# Mutating a nanobody against a toxin-activating lysine-acyltransferase

The target was a toxin-activating lysine-acyltransferase from Chitinibacteraceae.

Target sequence: MTLHEAPFSGRIDVSTQIGAIAEVLARNPRYRKFQFAAIEAWLMSPILLGQTKSFFSPTGKPVAFVSWALVNAATEQRLIDDGRYILHPSEWHEGDRLVIMDFCANEGSFRSALRLLRQQHASGTLWPEARSIRSIRRNDDGTLHHVLTWYAASPAARTAPTATSALTLDEAVAS

Starting nanobody, numbered sequentially: DVQLVESGGGLVQPGGSLRLSCAASESIVRDYANAWYRQGPGEQRELVAVIDLRGEPYYADSVKGRFTISRDNAKNMVYLLMSNLRPEDTAVYYCNRPASSPWGQGTQVTVSS

In silico complex, binder last:
Amino acid sequence: MTLHEAPFSGRIDVSTQIGAIAEVLARNPRYRKFQFAAIEAWLMSPILLGQTKSFFSPTGKPVAFVSWALVNAATEQRLIDDGRYILHPSEWHEGDRLVIMDFCANEGSFRSALRLLRQQHASGTLWPEARSIRSIRRNDDGTLHHVLTWYAASPAARTAPTATSALTLDEAVAS
Amino acid sequence: DVQLVESGGGLVQPGGSLRLSCAASESIVRDYANAWYRQGPGEQRELVAVIDLRGEPYYADSVKGRFTISRDNAKNMVYLLMSNLRPEDTAVYYCNRPASSPWGQGTQVTVSS
Repeated sequence: MTLHEAPFSGRIDVSTQIGAIAEVLARNPRYRKFQFAAIEAWLMSPILLGQTKSFFSPTGKPVAFVSWALVNAATEQRLIDDGRYILHPSEWHEGDRLVIMDFCANEGSFRSALRLLRQQHASGTLWPEARSIRSIRRNDDGTLHHVLTWYAASPAARTAPTATSALTLDEAVAS
Repeated sequence: DVQLVESGGGLVQPGGSLRLSCAASESIVRDYANAWYRQGPGEQRELVAVIDLRGEPYYADSVKGRFTISRDNAKNMVYLLMSNLRPEDTAVYYCNRPASSPWGQGTQVTVSS
């Protein structure tokens, strides 16, 4: 599936970003218990910080989005230890450890969105400040399944990947 | 696509003040969150301050009360006002849009007697 991030140059206002994300969430069964109050708790801070991306089909329909936080080591450990921890607004951009907070995609768009993110990261236009890029996969009961390390990069180190290999397709899909 | 250019660095004595500037040549700074980072000799780059789309600032603990991040929409500039400077503030300072801009050359701030 060919995806577009934004069909226009320039800024997308906050309300438009909320509308696109809400449309993605409304079609995903994993988010059937999502409440409007969670917009403030989970979405507003990353939107206001520019720490989201939304993906659109060729017809302009929003089909996927991703959000992330840039935290310090203590906050990263807290997110790992407690699947119910809600970041304070000041914690969404406080460090250089990037944690994928939400990655919601309709069937058929997940792999295309992940490919776009990988390409942009490899080109140096996405996440240049991240020391590490991780996502946290949990079991249905909320216990930790595992922490997926997406490869960390800085522009200076881009030509020599770390000993930690790039995120495998199976690991990315499993989250 | 987006290039941010830092300026305003220099040599200053402890206790002094300095204002750093961040200019965007092809975009409106009000439409983005903006951040300042710094990197001292032999150190990893660390966050200093960020200002979100609604103008709410957030600061690293090491600079709270001494540094102020702001935007000037009329001049299309982001600023970092640094007061009560200390030798440990010596670093190259970079401005950035969170997770979306490559690093620029930065501007050197040196705090020494």

All structures here were modeled, and every effect on binding is a prediction, not a measurement.

## Round 1: R54W/P98T

In the nanobody, Arg54 of CDR2 lay against target Leu48, and Pro98 of CDR3 against target His93. Computed binding fell sharply with R54W/P98T, so the starting sequence remained the working design. The variant had no reliable placement on the target, and either mutation could have been responsible.

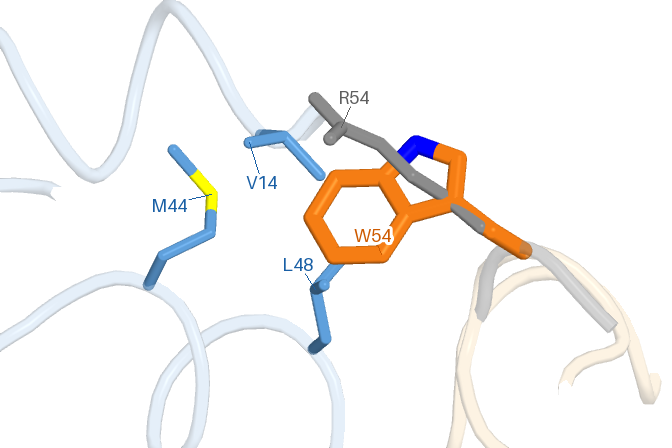
R54W overlaid on the earlier pose near target Val14, Met44 and Leu48, with the old side chain gray, the new one orange and target residues blue. Throughout, dashed lines are the polar contacts of just the one model drawn; the text follows the consensus of the predictions, so the two can differ.

## Round 2: D52L/R54Y

Binder Asp52 rested on target Leu48 and Leu49, while Arg54 shared Leu48. The pair ranked far worse and was dropped. Hydrophobic side chains might seem natural partners for leucines, but no trustworthy complex emerged to show what had happened.

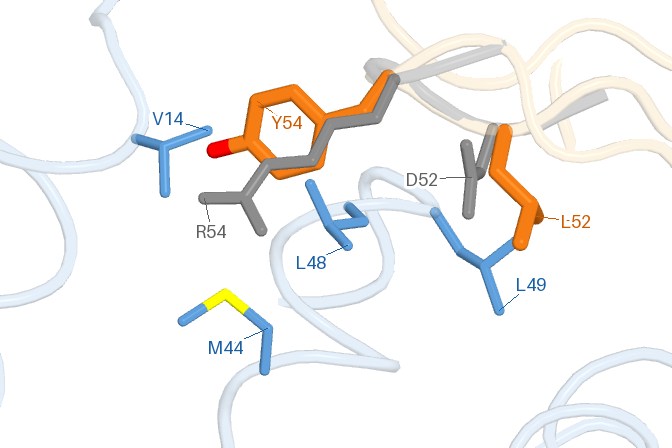
D52L/R54Y overlaid on the earlier pose near target Val14, Met44, Leu48 and Leu49.

## Round 3: G55D/A99S/S100Q

Binder Gly55 had no lasting contact, and Ser100 grazed target Thr125. Ala99 sat against target Trp68 and Trp127, its backbone hydrogen-bonded to Trp127 and Glu129. Computed binding went up, and all three mutations entered the working design.

Ser99 kept the backbone bonds and added side-chain hydrogen bonds to Trp68 and Glu129. Asp55 found no steady partner, and Gln100 only brushed the target. The small hydroxyl was the likeliest contributor, though it was not tested alone.

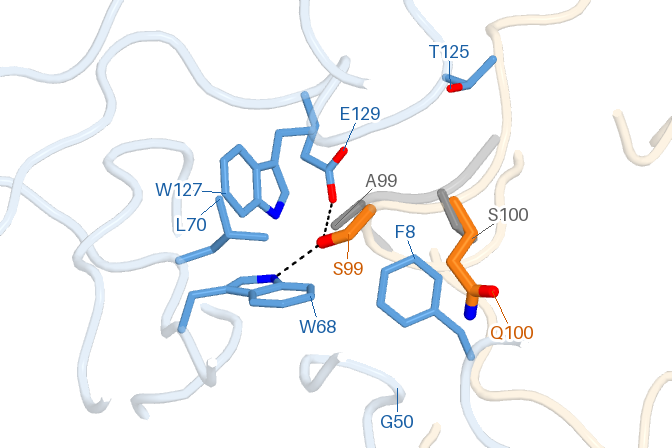
A99S/S100Q with target residues including Trp68, Thr125, Trp127 and Glu129.

## Round 4: P98M

Binder Pro98 leaned on target His93. Methionine there was inferior by the score and was not kept. It reached target Leu49 as well as His93, but the nanobody shifted, and binder Leu47, Val50 and Asp52 lost contact with target Glu94, His93 and Leu49, respectively. New contacts with target Val14 apparently did not compensate.

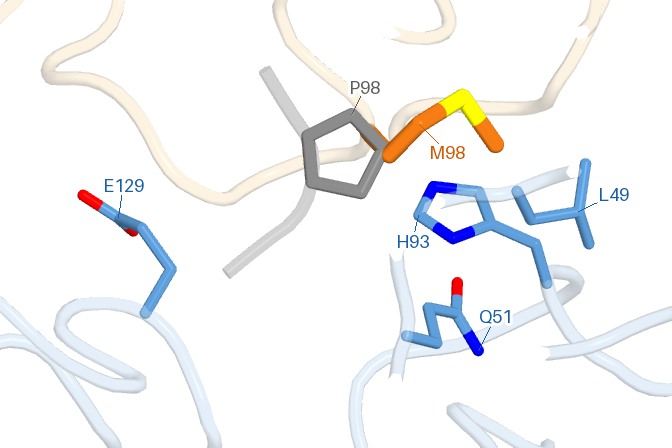
P98M beside target Leu49, Gln51, His93 and Glu129.

## Round 5: P98N

A polar amide replaced the same proline next to target His93. The predicted effect was strongly negative, and proline stayed. Asn98 hydrogen-bonded to target Gln51, His93 and the Leu49 backbone, yet the pose moved and binder Ser99 lost its bonds to target Trp68 and Trp127. Proline restricts the backbone, so it probably held CDR3 in a shape that positioned its neighbor.

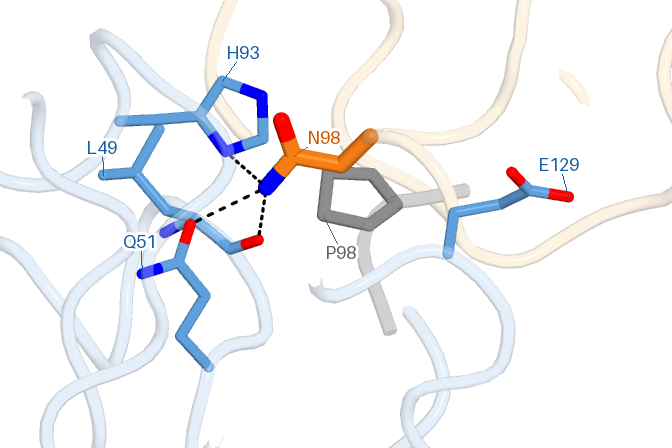
P98N beside target Leu49, Gln51, His93 and Glu129.

## Round 6: R30N/D52W/S101H

Binder Arg30 of CDR1 lay near the similarly charged target Arg11, Asp52 contacted Leu48 and Leu49, and Ser101 skimmed Thr125 and Pro128. This combination was expected to hurt badly and was discarded. Its binding mode could not be modeled with confidence. Any relief of charge repulsion may have been outweighed by crowding from tryptophan, but the mutations could not be separated.

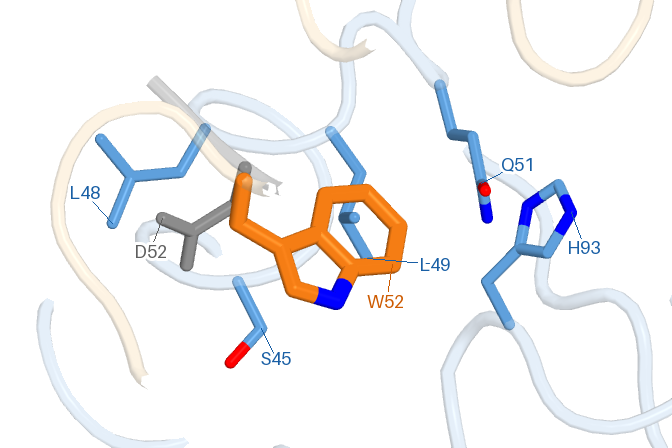
D52W overlaid on the earlier pose near target Ser45, Leu48, Leu49, Gln51 and His93.

## Round 7: S101P

Binder Ser101 had only glancing contact with target Thr125 and Pro128. With proline, the design ranked worse, leaving the working design unchanged. Pro101 settled against Pro128, but binder Ser99 again lost its bonds to target Trp68 and Trp127. The rigid ring plausibly bent this part of CDR3 out of register.

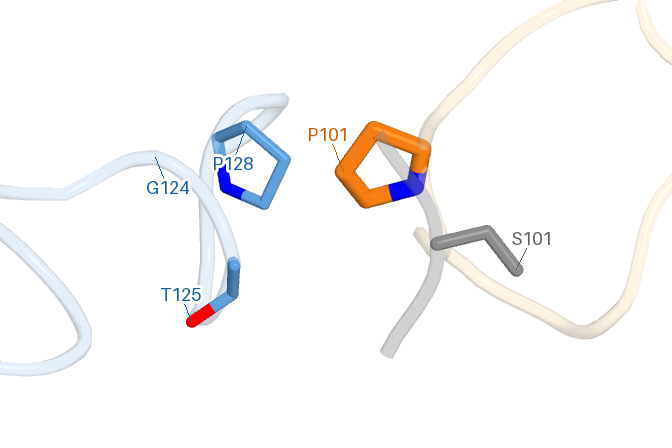
S101P beside target Gly124, Thr125 and Pro128.

## Round 8: I28P

Ile28, in the binder's CDR1, made no persistent contact with the target. The predicted effect of I28P was positive, and it was carried forward. Pro28 also stayed clear of the target, although binder Leu53 picked up target Ile12. The contacts did not readily explain the gain; a stiffer CDR1 was one possibility.

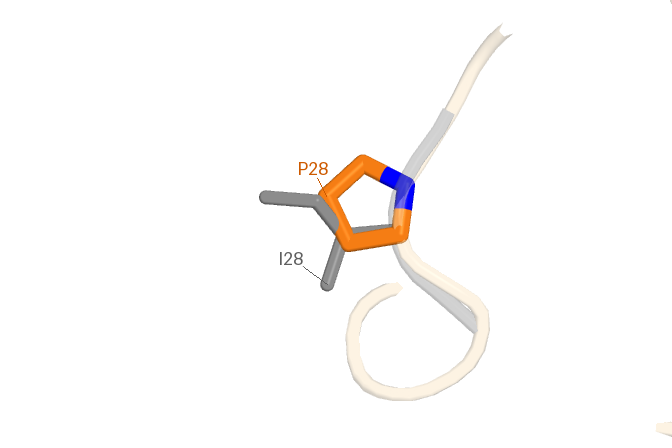
I28P, with no target residue close enough to be drawn.

## Round 9: P98N/S99A

Binder Pro98 contacted target His93, while Ser99 hydrogen-bonded to Trp68, Trp127 and Glu129. Computed binding dropped steeply, and neither mutation was retained. In a shifted pose, Asn98 bonded to target Gln51 and the Leu49 backbone, while Ala99 merely touched Leu70. Losing the serine's network was a likely cost, although P98N had already done comparable damage alone.

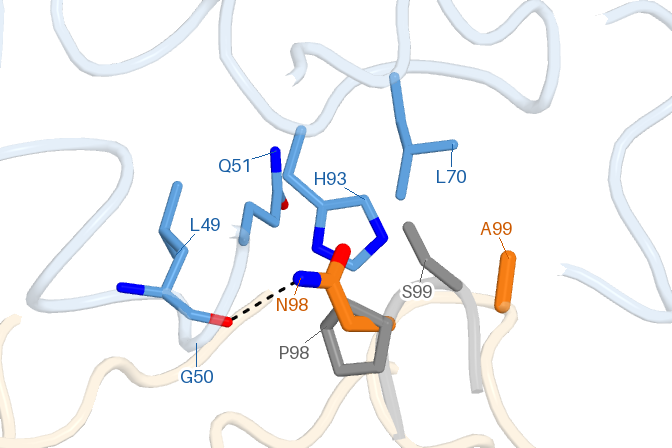
P98N/S99A near target Leu49, Gln51, Leu70 and His93, with the old binder overlaid on the new pose.

## Round 10: A35V/S101G

Binder Ala35 only just reached target His93, and Ser101 brushed Thr125 and Pro128. The variant was superior by the score and became the working design.

Val35 made fuller contact with His93, and Gly101 formed a backbone-to-backbone hydrogen bond with Thr125. Binder Pro98 and Ser99 gained packing against target Gln51 and Trp127, respectively, while Leu53 let go of Ile12 and Gln100 lost a bond to the target's Gly50 backbone. Better filling beside His93, a better-seated CDR3, or both could have accounted for the result.

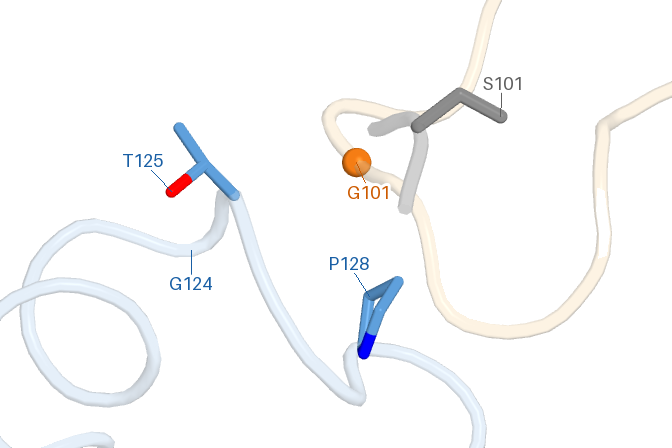
S101G beside target Gly124, Thr125 and Pro128.

## Round 11: V35T/Y58E/G101N

Binder Val35 touched target His93, Tyr58 of CDR2 covered Pro89 and Ser90, and Gly101 bonded to the Thr125 backbone. Ranking far worse, the triple mutant was set aside. Thr35 still met His93, but Glu58 had no stable partner and Asn101 lost the backbone bond. Aromatic rings stack well on proline, so removing the tyrosine may have been costly, though it was not isolated.

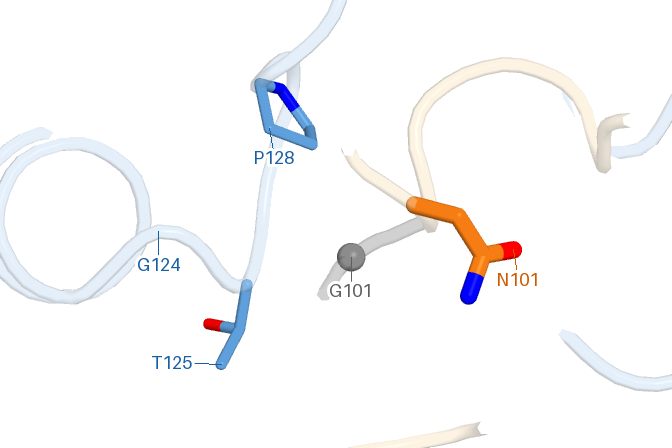
G101N beside target Gly124, Thr125 and Pro128.

## Round 12: D52T/D55G

Binder Asp52 now rested on target Leu48 alone, and Asp55 had no regular contact. Computed binding was essentially unchanged, so both aspartates stayed. Thr52 touched Leu48 and Leu49, while binder Val50 slipped off target His93. Position 52 seemed to accept another compact residue, and the return to Gly55, still without a partner, suggested that G55D had contributed little.

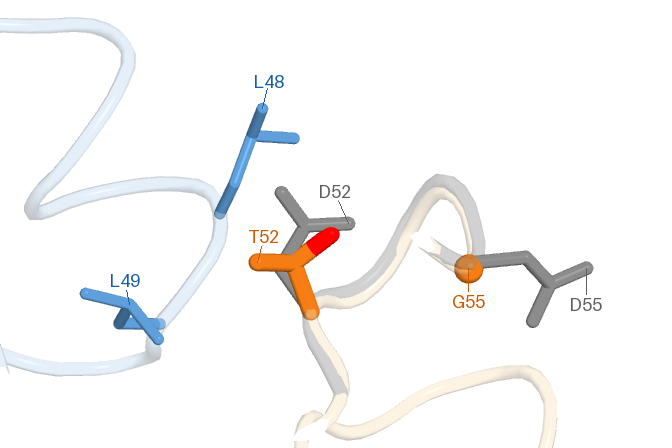
D52T/D55G beside target Leu48 and Leu49.

## Round 13: Y32G/V35G

Binder Tyr32 hydrogen-bonded to the backbone of target Gly10, and Val35 lay against His93. The predicted effect was roughly neutral, and the working design stood. Neither glycine held a contact, although binder Val50 gained target Leu49. Both side chains therefore looked dispensable, which weakened the case for Val35 as the source of the gain in round 10.

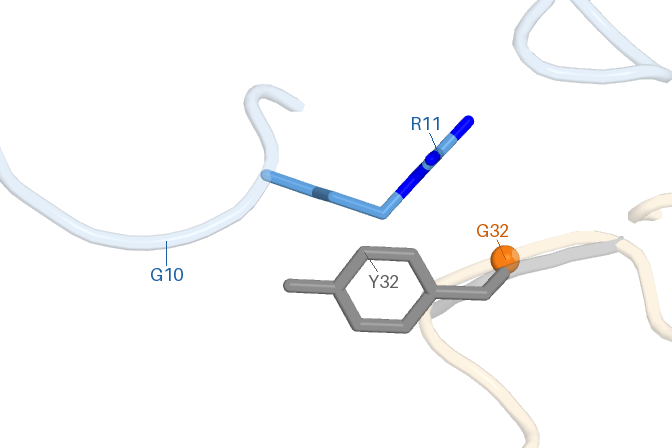
Y32G beside target Gly10 and Arg11.

## Round 14: A33Q/S99A/G101L

Binder Ala33 sat against target Leu49, Ser99 bonded to Trp68, Trp127 and Glu129, and Gly101 paired with the Thr125 backbone. These mutations were expected to hurt greatly and were rejected. No dependable pose was found. Enlarging two small residues while removing the serine hydroxyl offered several possible causes.

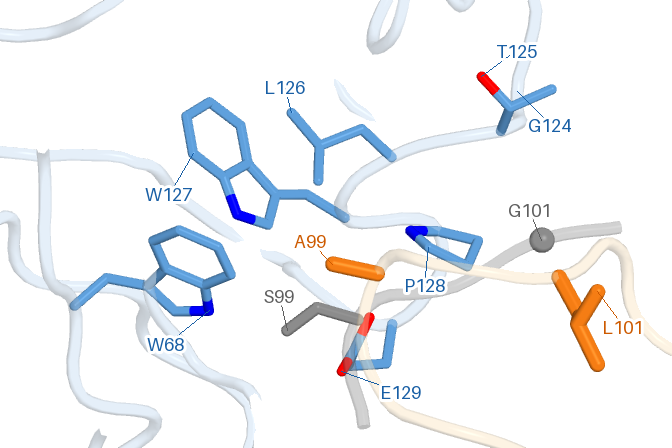
S99A/G101L overlaid on the earlier pose near target Trp68 and the Gly124 to Glu129 loop.

## Round 15: L53T/P98G/S99I

Binder Leu53 held target Leu48 through both packing and a backbone hydrogen bond. Pro98 contacted target Gln51 and His93, and Ser99 engaged Trp68, Trp127 and Glu129. Computed binding went far down, and the working design was kept. The placement was too uncertain to interpret, but a looser CDR3 with a branched residue at 99 may have fitted poorly.

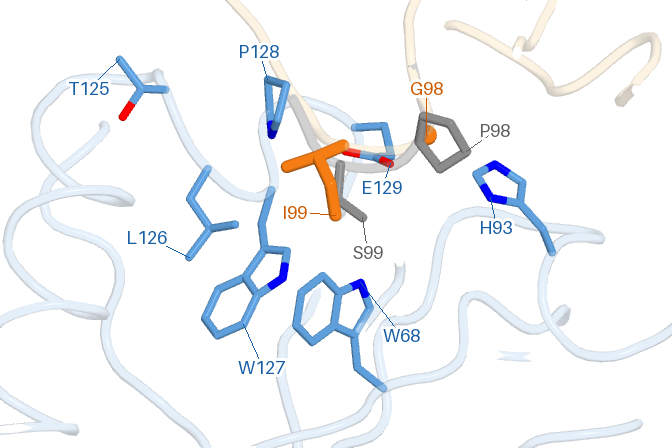
P98G/S99I overlaid on the earlier pose near target Trp68, His93 and Thr125 to Glu129.

## Round 16: S99F

Binder Ser99 nestled against target Trp68 and Trp127, hydrogen-bonding to both and to Glu129. Phenylalanine proved far inferior by the score and was not adopted. Its ring contacted target Gln51, Trp68, Leu70, His93 and Trp127, but the position's hydrogen bonds vanished, as did the bond from binder Gly101 to target Thr125. Broad hydrophobic contact apparently could not replace a close backbone fit.

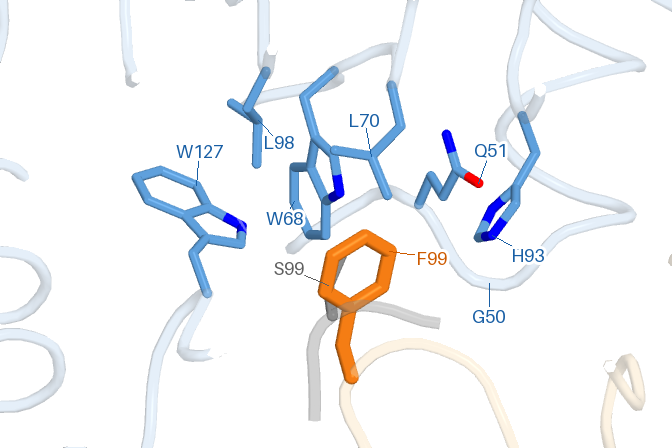
S99F among target residues including Gln51, Trp68, Leu70, His93 and Trp127.

## Round 17: G101R

Binder Gly101 met target Thr125 backbone to backbone. Arginine ranked about the same, so glycine remained. Arg101 preserved that bond, and binder Gln100 gained hydrogen bonds to target Gly50, Thr52 and Lys53, while Val35 and Ser99 lost packing on His93 and Trp127, respectively. Backbone pairing seemed to matter more at 101 than side-chain size.

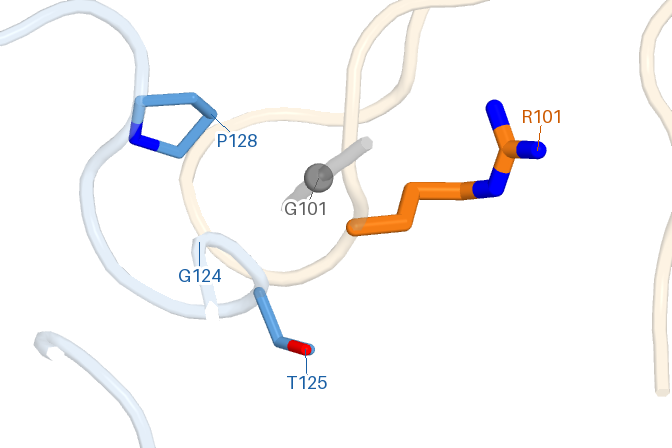
G101R beside target Gly124, Thr125 and Pro128.

## Round 18: V50L/R54W/P98N

Binder Val50 touched target His93, Arg54 lay along Leu48, and Pro98 contacted Gln51 and His93. The predicted effect was heavily negative, and the mutations were dropped. The model gave no credible pose. P98N might have been enough, given its earlier result, so the other two could not be judged.

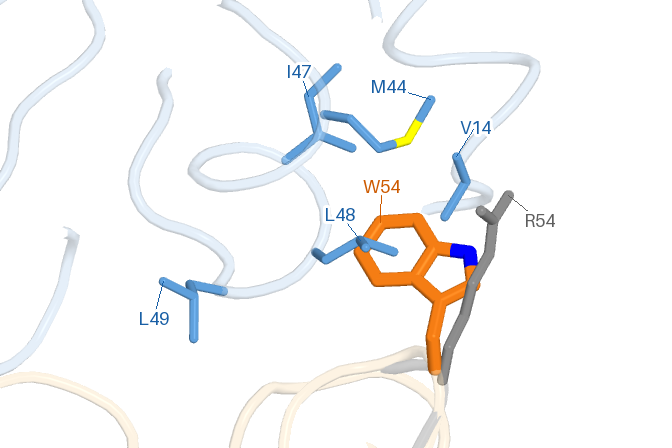
R54W overlaid on the earlier pose near target Val14, Met44, Ile47, Leu48 and Leu49.

## The best design

The working design from round 10, carrying I28P/A35V/G55D/A99S/S100Q/S101G, was the best overall. It ranked far better than the start and had a confidently predicted interface.

Final sequence: DVQLVESGGGLVQPGGSLRLSCAASESPVRDYANVWYRQGPGEQRELVAVIDLRDEPYYADSVKGRFTISRDNAKNMVYLLMSNLRPEDTAVYYCNRPSQGPWGQGTQVTVSS

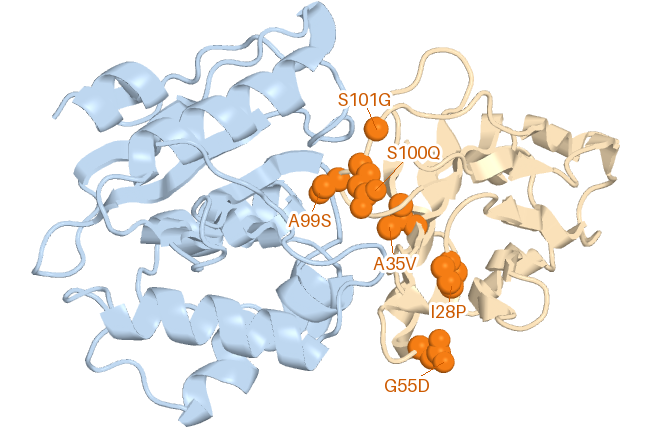
The whole final complex, with the target pale blue, the binder pale orange and the side chains that differ from the start as orange spheres.

## What the predictions favored

Above all, the predictions favored a CDR3 seated against target Trp68 and the Thr125 to Glu129 loop. That meant proline at binder position 98, a small hydrogen-bonding serine at 99, and glycine or arginine at 101 with its backbone bonded to Thr125. Replacing Pro98, putting a bulky ring at 99 or placing proline at 101 lowered computed binding even as new contacts appeared.

Around target Leu48 and Leu49, the best design kept binder Ala33, Leu53 and Arg54, with a compact residue at 52, where threonine was also tolerated. Every variant with a large hydrophobic residue at 52 or an aromatic at 54 ranked far worse, though each carried other mutations.

Binder Tyr37, Leu47 and Val50 surrounded target His93, Tyr58 covered Pro89, Gln44 bonded to Arg131, and Trp103 lay on Pro128 and Glu129. None was tested alone, so keeping them was the cautious choice. Away from the interface the predictions preferred proline at 28, while positions 32, 35 and 55 appeared forgiving. The main thing to avoid was gaining a side-chain contact at the expense of CDR3's shape and hydrogen bonds.